The target is a bacterial phosphoesterase.

Target sequence: MRAMLVGVISDTHGHQPAVAKALRLLAARRVDCVVHCGDVDDVSTMQLFAGTPLHLVLGNCDPPLHRLRPVAEEIGIHLHGRFGHLELGGSRLAFLHGDDPRRLDYTIRSGAYDVVLHGHTHLRRCVLIGSTCVVNPGALVRVAQPTVALLHLPSRHVEFLDVPIS

Starting minibinder: MRVRVDDRVEVDVEALLEGVNAWKERVFRGSPREARAFRRYLERLAREGRRASAREVLRALRRIRRAR

Predicted complex (target, then binder):
Amino acid sequence: MRAMLVGVISDTHGHQPAVAKALRLLAARRVDCVVHCGDVDDVSTMQLFAGTPLHLVLGNCDPPLHRLRPVAEEIGIHLHGRFGHLELGGSRLAFLHGDDPRRLDYTIRSGAYDVVLHGHTHLRRCVLIGSTCVVNPGALVRVAQPTVALLHLPSRHVEFLDVPIS
Amino acid sequence: MRVRVDDRVEVDVEALLEGVNAWKERVFRGSPREARAFRRYLERLAREGRRASAREVLRALRRIRRAR
């Protein structure tokens, strides 16, 4: 079993300075990869993730997949469409935006995943439902405190990091 | 270019440069020359106070990857 540290970010909504600060925080913590749970909103903001070991799912505010896929390939990120899953060091992760609450609930309650990561609500979340840890990292805009999350695997310990926006 | 990009949303060059600097070892897997070239491009834009569209940044990235 291999220890992994995953950066979790969501609902960045085109706020490029906040994304830059979030990425600096995650790089400083030496995360192994980053999961973005959707609503990046535009190509210009997505380009800030160039070279980041990023796994991105699309939210309700994102351009369609066919417009984003070539850009994702050019900048070297993993674009998963509207649902993604990974196995990291023996832990099974699912990630989706959460704008389809029935799909989110089904994914959480399926028993297929150790961790489910989502966004959409802009509300930080870290709860255990059955055997599944459910995490929302919060948002970078329209919240009192912008945050990202660190997910430690296999322990599933979660830390929220405040992103200083000014 | 095959990609349709919305030129109305401009790239924040200083934000992009900050991100590239934070992840410099991973920006261009195994190509320090390309990473330096991309950083220099962004630094020039930042110093000049120039704005860039997403399309312009993508073209620059492709040009850097093709150069020897």

All structures and outcomes here are computed predictions, not experimental measurements.

## Mutant 1

With Val9 to Gly, Asn21 to Gly and Trp23 to Phe, the binder likely ranks far below the starting sequence, which remains our working design. Loop residue Val9 lay against target Asp42, while Trp23 covered a hydrophobic patch including target Leu23, Val31 and Pro53. Asn21 had no stable partner. The mutant cannot be placed reliably, perhaps because two new glycines loosen its backbone.

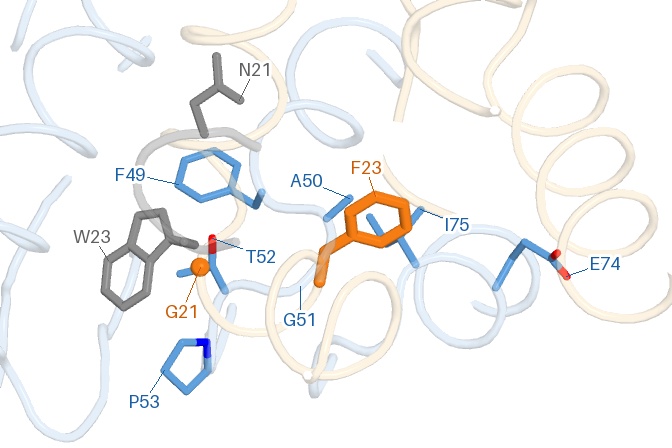
Trp23 to Phe and Asn21 to Gly overlaid on the earlier pose near target Thr52, Pro53 and Ile75, with old side chains gray, new ones orange and target residues blue. Each close-up shows one of several predicted models, with close polar atoms joined by dashes; the text follows the consensus of the predictions, so the two can differ.

## Mutant 2

Ala22 to Gly gives much looser predicted binding. Ala22, in the binder's first helix, only grazed target Leu23, Arg24 and Ala27, yet the pose becomes uncertain. Glycine may destabilize that helix.

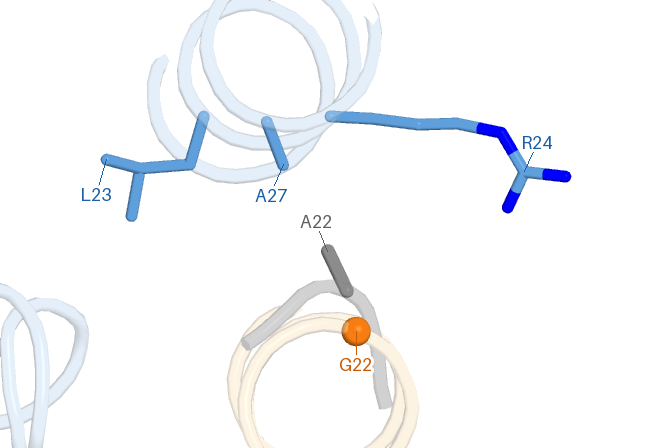
Ala22 to Gly overlaid on the earlier pose beside target Leu23, Arg24 and Ala27.

## Mutant 3

Combining Val3 to Ile, Ala15 to Phe and Leu16 to Trp is predicted to impair binding severely. Val3 touched target Pro70, Ala15 met target Gln16, and both Ala15 and Leu16 reached target Leu48. No dependable pose emerges, and adjacent aromatic rings may crowd this helix face.

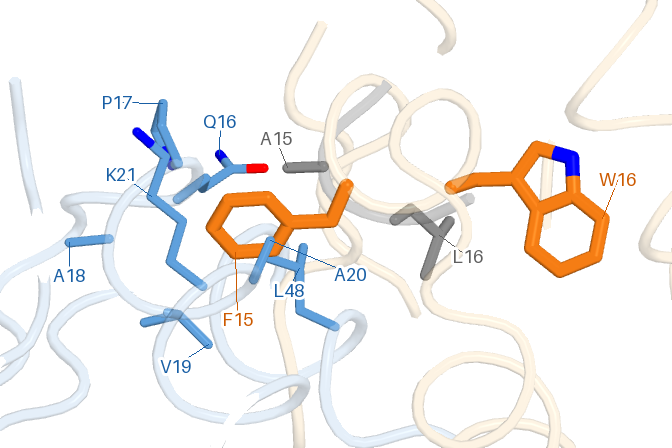
Ala15 to Phe and Leu16 to Trp overlaid on the earlier pose near target Gln16 and Leu48.

## Mutant 4

If Asp6 to Asn, Ala15 to Arg and Glu18 to Arg are introduced, binding is expected to weaken sharply. Asp6 only brushed target Arg67, but Glu18 formed a salt bridge with target Arg24. Reversing that charge, with another arginine nearby, could explain the unresolved pose.

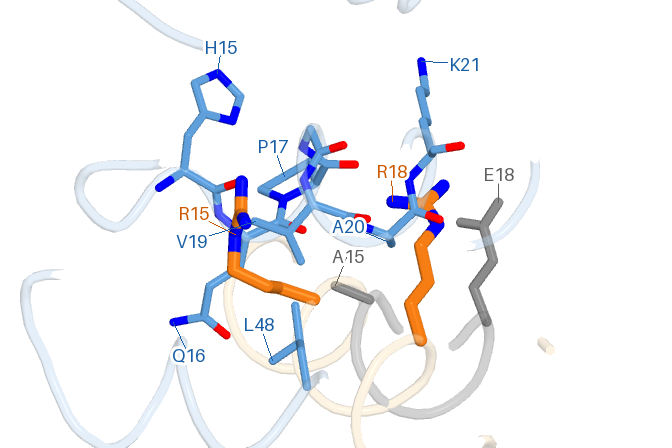
Ala15 to Arg and Glu18 to Arg overlaid on the earlier pose near target Gln16 and Ala20.

## Mutant 5

With Ala54 to Ile, the binder likely ranks far below the working design. Ala54, in the third helix, sat against target Val43 and made a backbone hydrogen bond to target Gln47. The mutant has no trustworthy placement, suggesting that this close approach leaves little room.

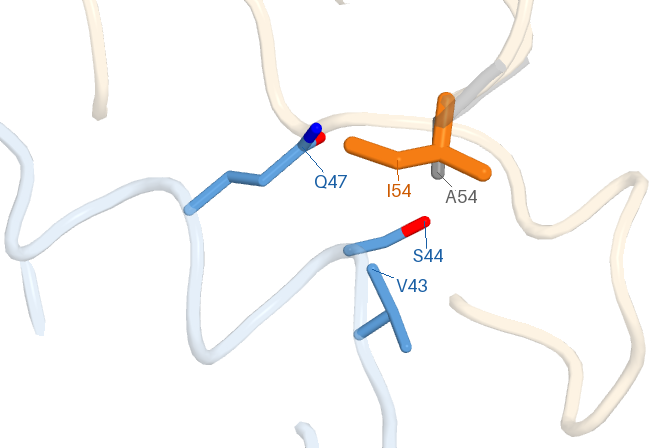
Ala54 to Ile overlaid on the earlier pose beside target Val43, Ser44 and Gln47.

## Mutant 6

Glu10 to Asp, Leu16 to Asn and Glu18 to Asn together make modelled binding far looser. Glu10 bonded to target Gln16 through the backbone, which aspartate could also do. The asparagines, however, give up a hydrophobic partner for target Leu48 and the charge facing target Arg24. Either loss might leave the pose this uncertain.

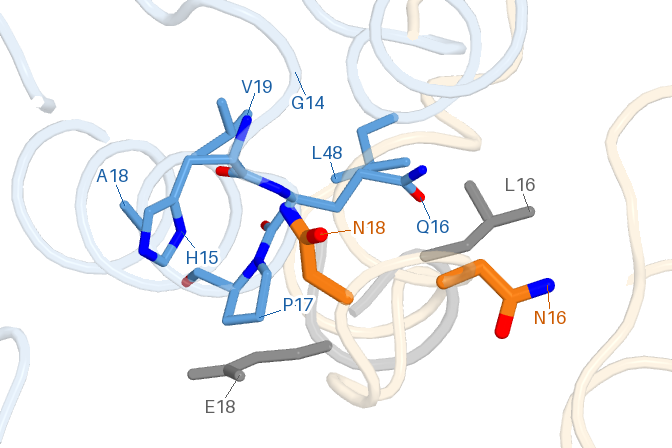
Glu18 to Asn and Leu16 to Asn overlaid on the earlier pose near target Gln16 and Leu48.

## Mutant 7

Ala15 to Asn is predicted to impair binding badly. A methyl group nestled against target Gln16 and Leu48 becomes a polar amide, and the placement turns unreliable. Asparagine may be both costly to bury and unfavorable for the helix.

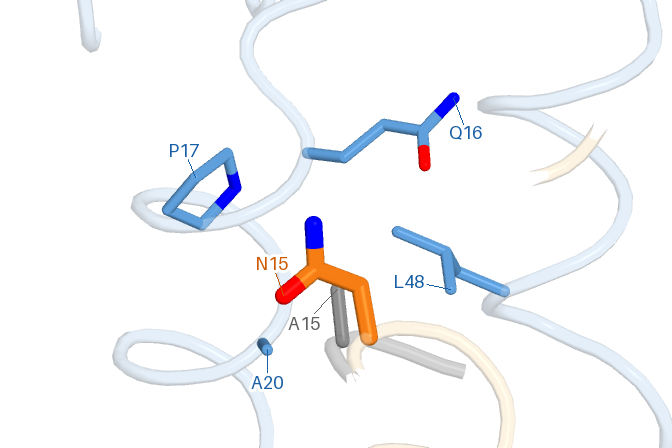
Ala15 to Asn near target Gln16, Pro17, Ala20 and Leu48.

## Mutant 8

If Val9 to Ser and Gly19 to Ala are introduced, binding is expected to improve greatly. Ser9 gives up valine's contact with target Asp42 but hydrogen-bonds to target Ser44, and binder Glu10 gains a backbone bond to that same serine. Where Gly19 had no stable partner, alanine lightly meets target Ala20, Leu23 and Leu48 and may stiffen the first helix. Either mutation could be responsible, and both enter the working design.

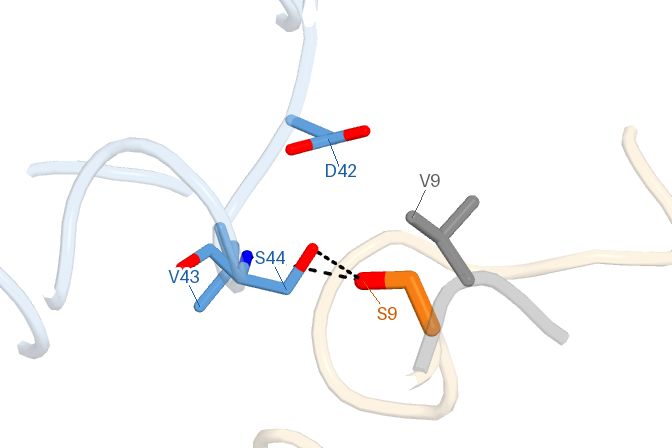
Val9 to Ser beside target Asp42, Val43 and Ser44.

## Mutant 9

With Ser9 to Gly, the binder likely ranks far below the new working design. The hydroxyl available to target Ser44 disappears and the pose becomes doubtful. Since valine was workable here, added loop flexibility may matter too.

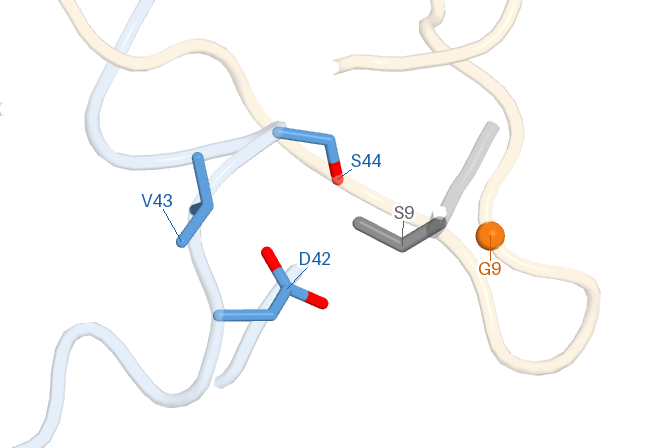
Ser9 to Gly overlaid on the earlier pose beside target Asp42 and Ser44.

## Mutant 10

Pairing Ala22 to Val with Ala54 to Glu makes computed binding much looser. Ala22 rested on target Arg24, and Ala54 on target Val43 and Ser44. No convincing pose remains. Valine suits helices less well, and glutamate brings bulk and charge to a snug site.

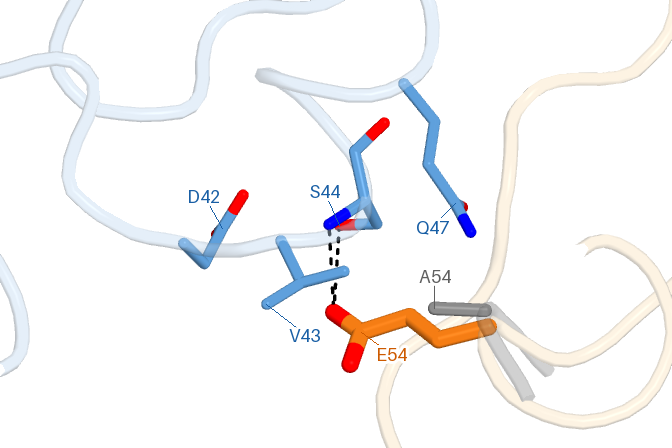
Ala54 to Glu near target Val43, Ser44 and Gln47.

## Mutant 11

Combining Asp12 to Thr, Leu16 to Thr and Val27 to Leu is predicted to impair binding heavily. Asp12 touched and backbone-bonded to target Gln16, Leu16 covered target Leu48, and Val27 skimmed target Ala50 and Gly51. The placement is uncertain, possibly because threonine covers Leu48 poorly.

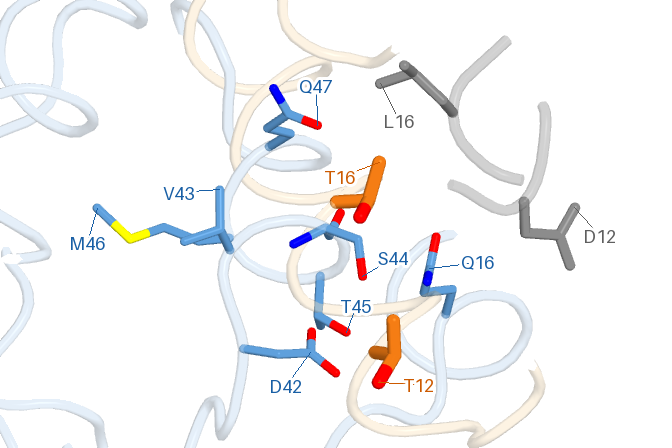
Asp12 to Thr and Leu16 to Thr overlaid on the earlier pose near target Gln16, Ser44 and Gln47.

## Mutant 12

If Glu10 to Tyr, Ala15 to Pro and Ala22 to Arg are introduced, binding is expected to weaken drastically. Glu10 made backbone bonds to target Gln16 and Ser44, while the alanines met target Gln16 and Arg24. Proline could distort the helix and arginine could repel Arg24, but without a reliable pose the cause stays open.

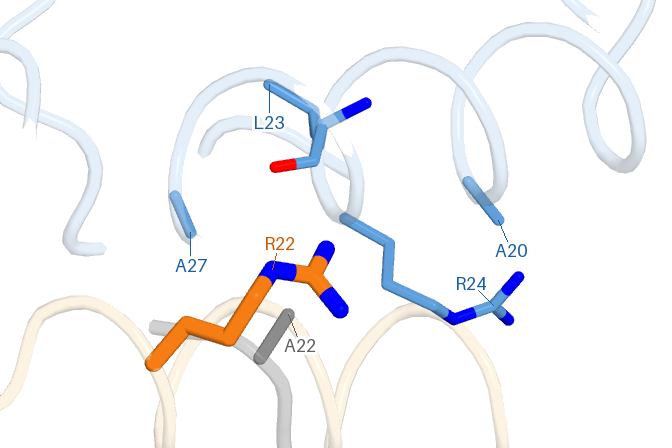
Ala22 to Arg near target Leu23, Arg24 and Ala27.

## Mutant 13

With Ala15 to His and Val27 to Phe, the binder likely ranks far below the working design. His15 touches target Ala20 instead of Gln16, and Phe27 reaches target Asp32 and Pro53. Binder Phe28 gains contact with target Gly51, and binder Arg65 a salt bridge with target Glu74. These gains do not explain the decline.

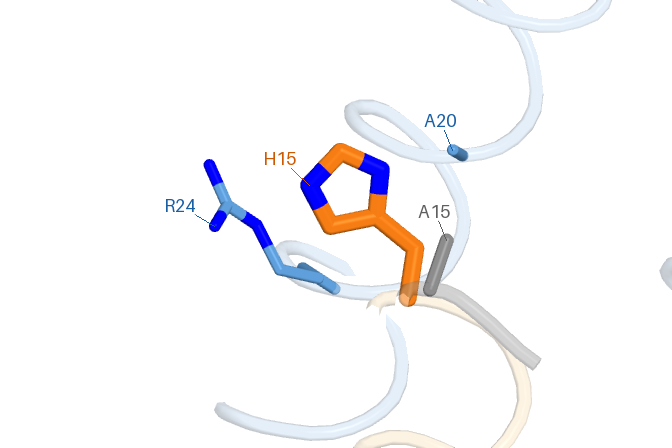
Ala15 to His near target Ala20 and Arg24, with the earlier binder overlaid on the new pose.

## Mutant 14

Ala15 to Glu gives far looser modelled binding. Alanine fitted against target Gln16, whereas the mutant has no dependable position. As with asparagine, a strongly polar group seems unwelcome here.

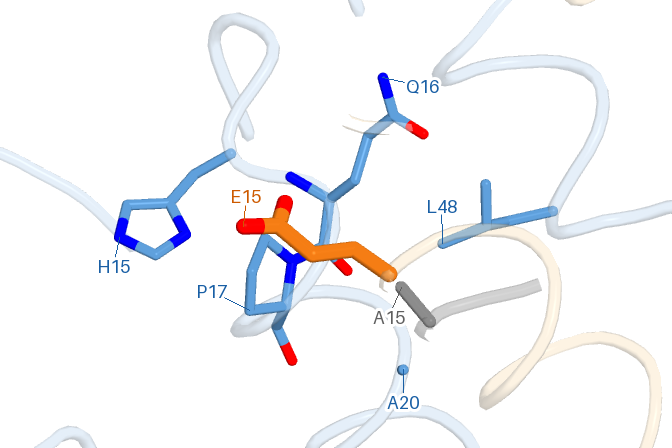
Ala15 to Glu overlaid on the earlier pose near target Gln16, Ala20 and Leu48.

## Mutant 15

Combining Ala15 to Leu, Ala19 to Ser and Arg26 to Gln leaves predicted binding about the same, so the working design stays. Leu15 extends from target Gln16 to Pro17 and Ala20, and Ser19 hydrogen-bonds to the backbone of target Leu48. Gln26 keeps arginine's bond to the backbone of target Val31 and adds contact with Pro53. Binder Asp12, Glu18 and Ala22 lose packing, perhaps cancelling these gains. Position 15 can apparently accept a larger aliphatic side chain.

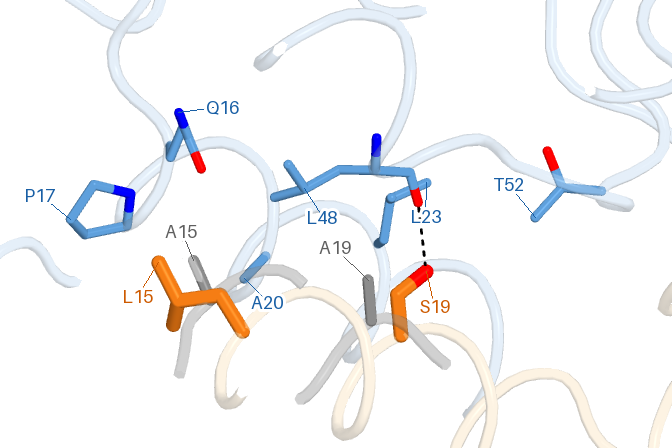
Ala15 to Leu and Ala19 to Ser near target Gln16, Pro17, Ala20 and Leu48.

## Mutant 16

If Ser9 to His and Ala54 to Leu are introduced, binding is expected to weaken greatly. His9 loses the hydrogen bond to target Ser44. Leu54 touches target Val43 and Gln47 but lacks alanine's backbone bond to Gln47. Binder Glu10 and Val11 also lose their hold on Ser44, suggesting that the larger residues pry this region apart.

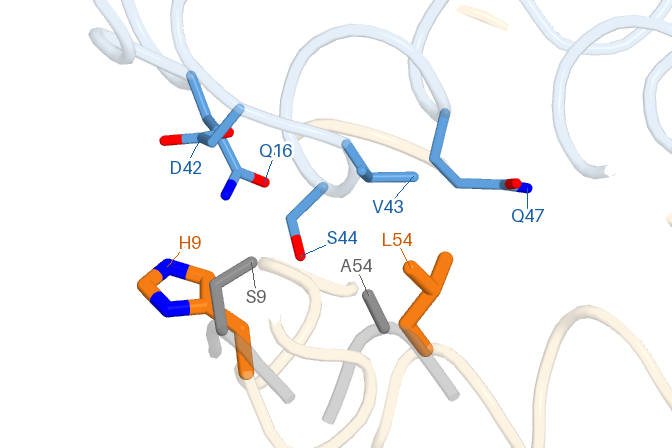
Ala54 to Leu and Ser9 to His around target Val43, Ser44 and Gln47.

## Mutant 17

With Val11 to Gln and Trp23 to Phe, the binder likely ranks far below the working design. Glutamine replaces a compact side chain lying against target Ser44, and phenylalanine cannot make tryptophan's hydrogen bond to the backbone of target Leu23. The pose is unresolved, and the two effects cannot be separated.

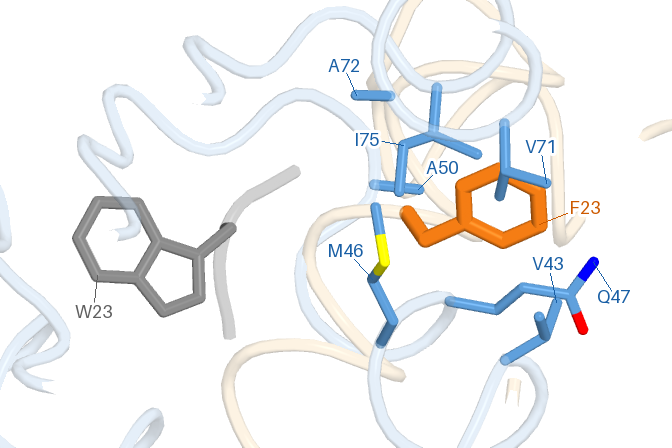
Trp23 to Phe overlaid on the earlier pose near target Gln47, Val71 and Ile75.

## Mutant 18

Leu58 to Tyr is predicted to give tighter binding and joins the working design. This third-helix position keeps contact with target Val71 and Glu74 but releases Gln47, and the broad ring may cover that surface better. Elsewhere, binder Phe28 meets target Gly51, while binder Arg26 switches its hydrogen bond from the backbone of target Val31 to that of Ala27, approaching the like-charged target Arg30.

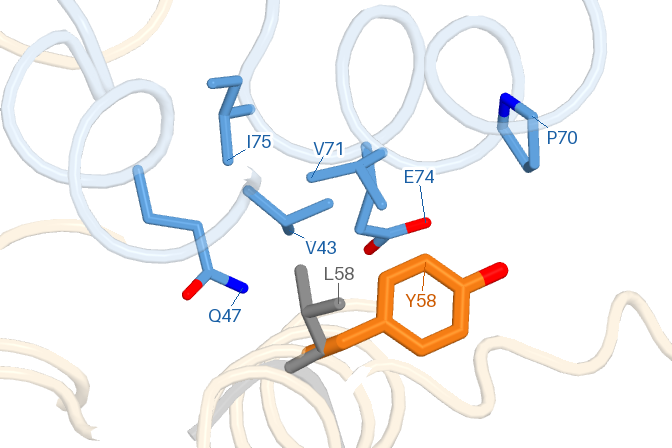
Leu58 to Tyr near target Gln47, Val71 and Glu74.

## Mutant 19

Combining Trp23 to Phe, Lys24 to Pro and Arg26 to Asp is predicted to improve binding, and all three are kept. Phe23 loses tryptophan's hydrogen bond and its contacts with target Leu26 and Val34, but still covers target Leu23, Ala27, Val31, Thr52 and Pro53. Neither Lys24 nor Pro24 has a stable partner, though proline may stiffen the loop. Asp26 gives up the contacts with target Ala27 but removes the positive charge near target Arg30. Binder Ala19 and Ala22 also gain packing.

No single mutation can take the credit. Still, Phe23 is tolerated here, so mutants 1 and 17 may have suffered from their other changes.

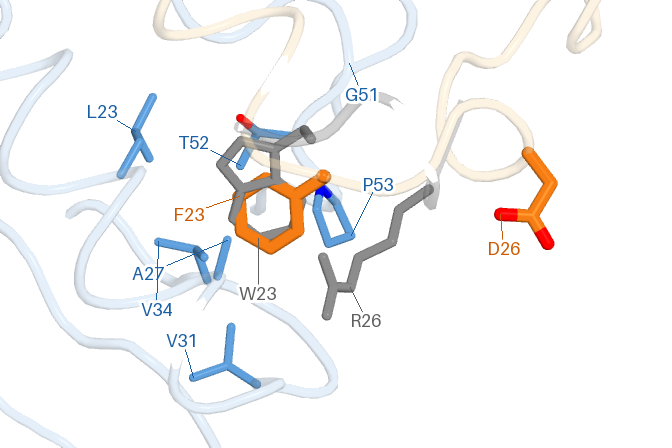
Trp23 to Phe and Arg26 to Asp near target Leu23, Ala27, Val31 and Pro53.

## What the predictions favor

The best design carries Ser9, Ala19, Phe23, Pro24, Asp26 and Tyr58. It has a confidently modelled interface and is predicted to bind far better than the start.

Final sequence: MRVRVDDRSEVDVEALLEAVNAFPEDVFRGSPREARAFRRYLERLAREGRRASAREVYRALRRIRRAR

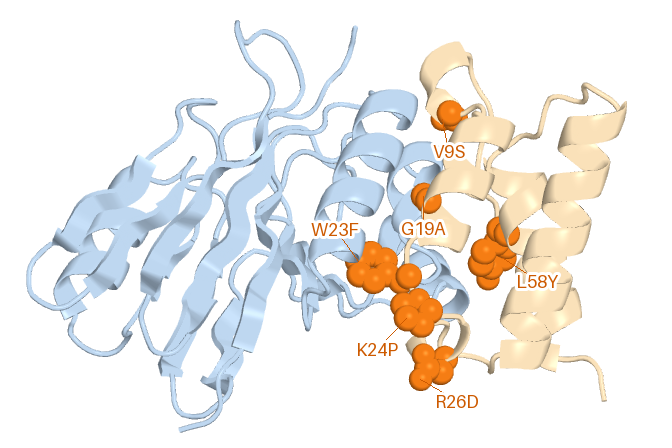
The final complex, with the target pale blue, the binder pale orange and side chains that differ from the start as orange spheres.

The predictions favor a close fit around target Gln16, Val43 and Ser44, supplied by backbone bonds from binder residues 10 and 12 and by compact side chains: Ser9, Val11 and Ala54. The first helix does best with alanines at 15, 19 and 22, leucine at 16 against target Leu48, and glutamate at 18 facing target Arg24.

Aromatic rings suit binder position 23, over the hydrophobic patch from target Leu23 to Pro53, and position 58, against target Val71 and Glu74. Binder Arg65, never varied, pairs with that glutamate.

The predictions disfavor glycine at binder positions 9 and 22, strongly polar residues at 15 and added bulk at 54. Polar replacements for Leu16 and positive charge near target Arg24 or Arg30 also look best avoided, although that evidence comes only from combined mutations.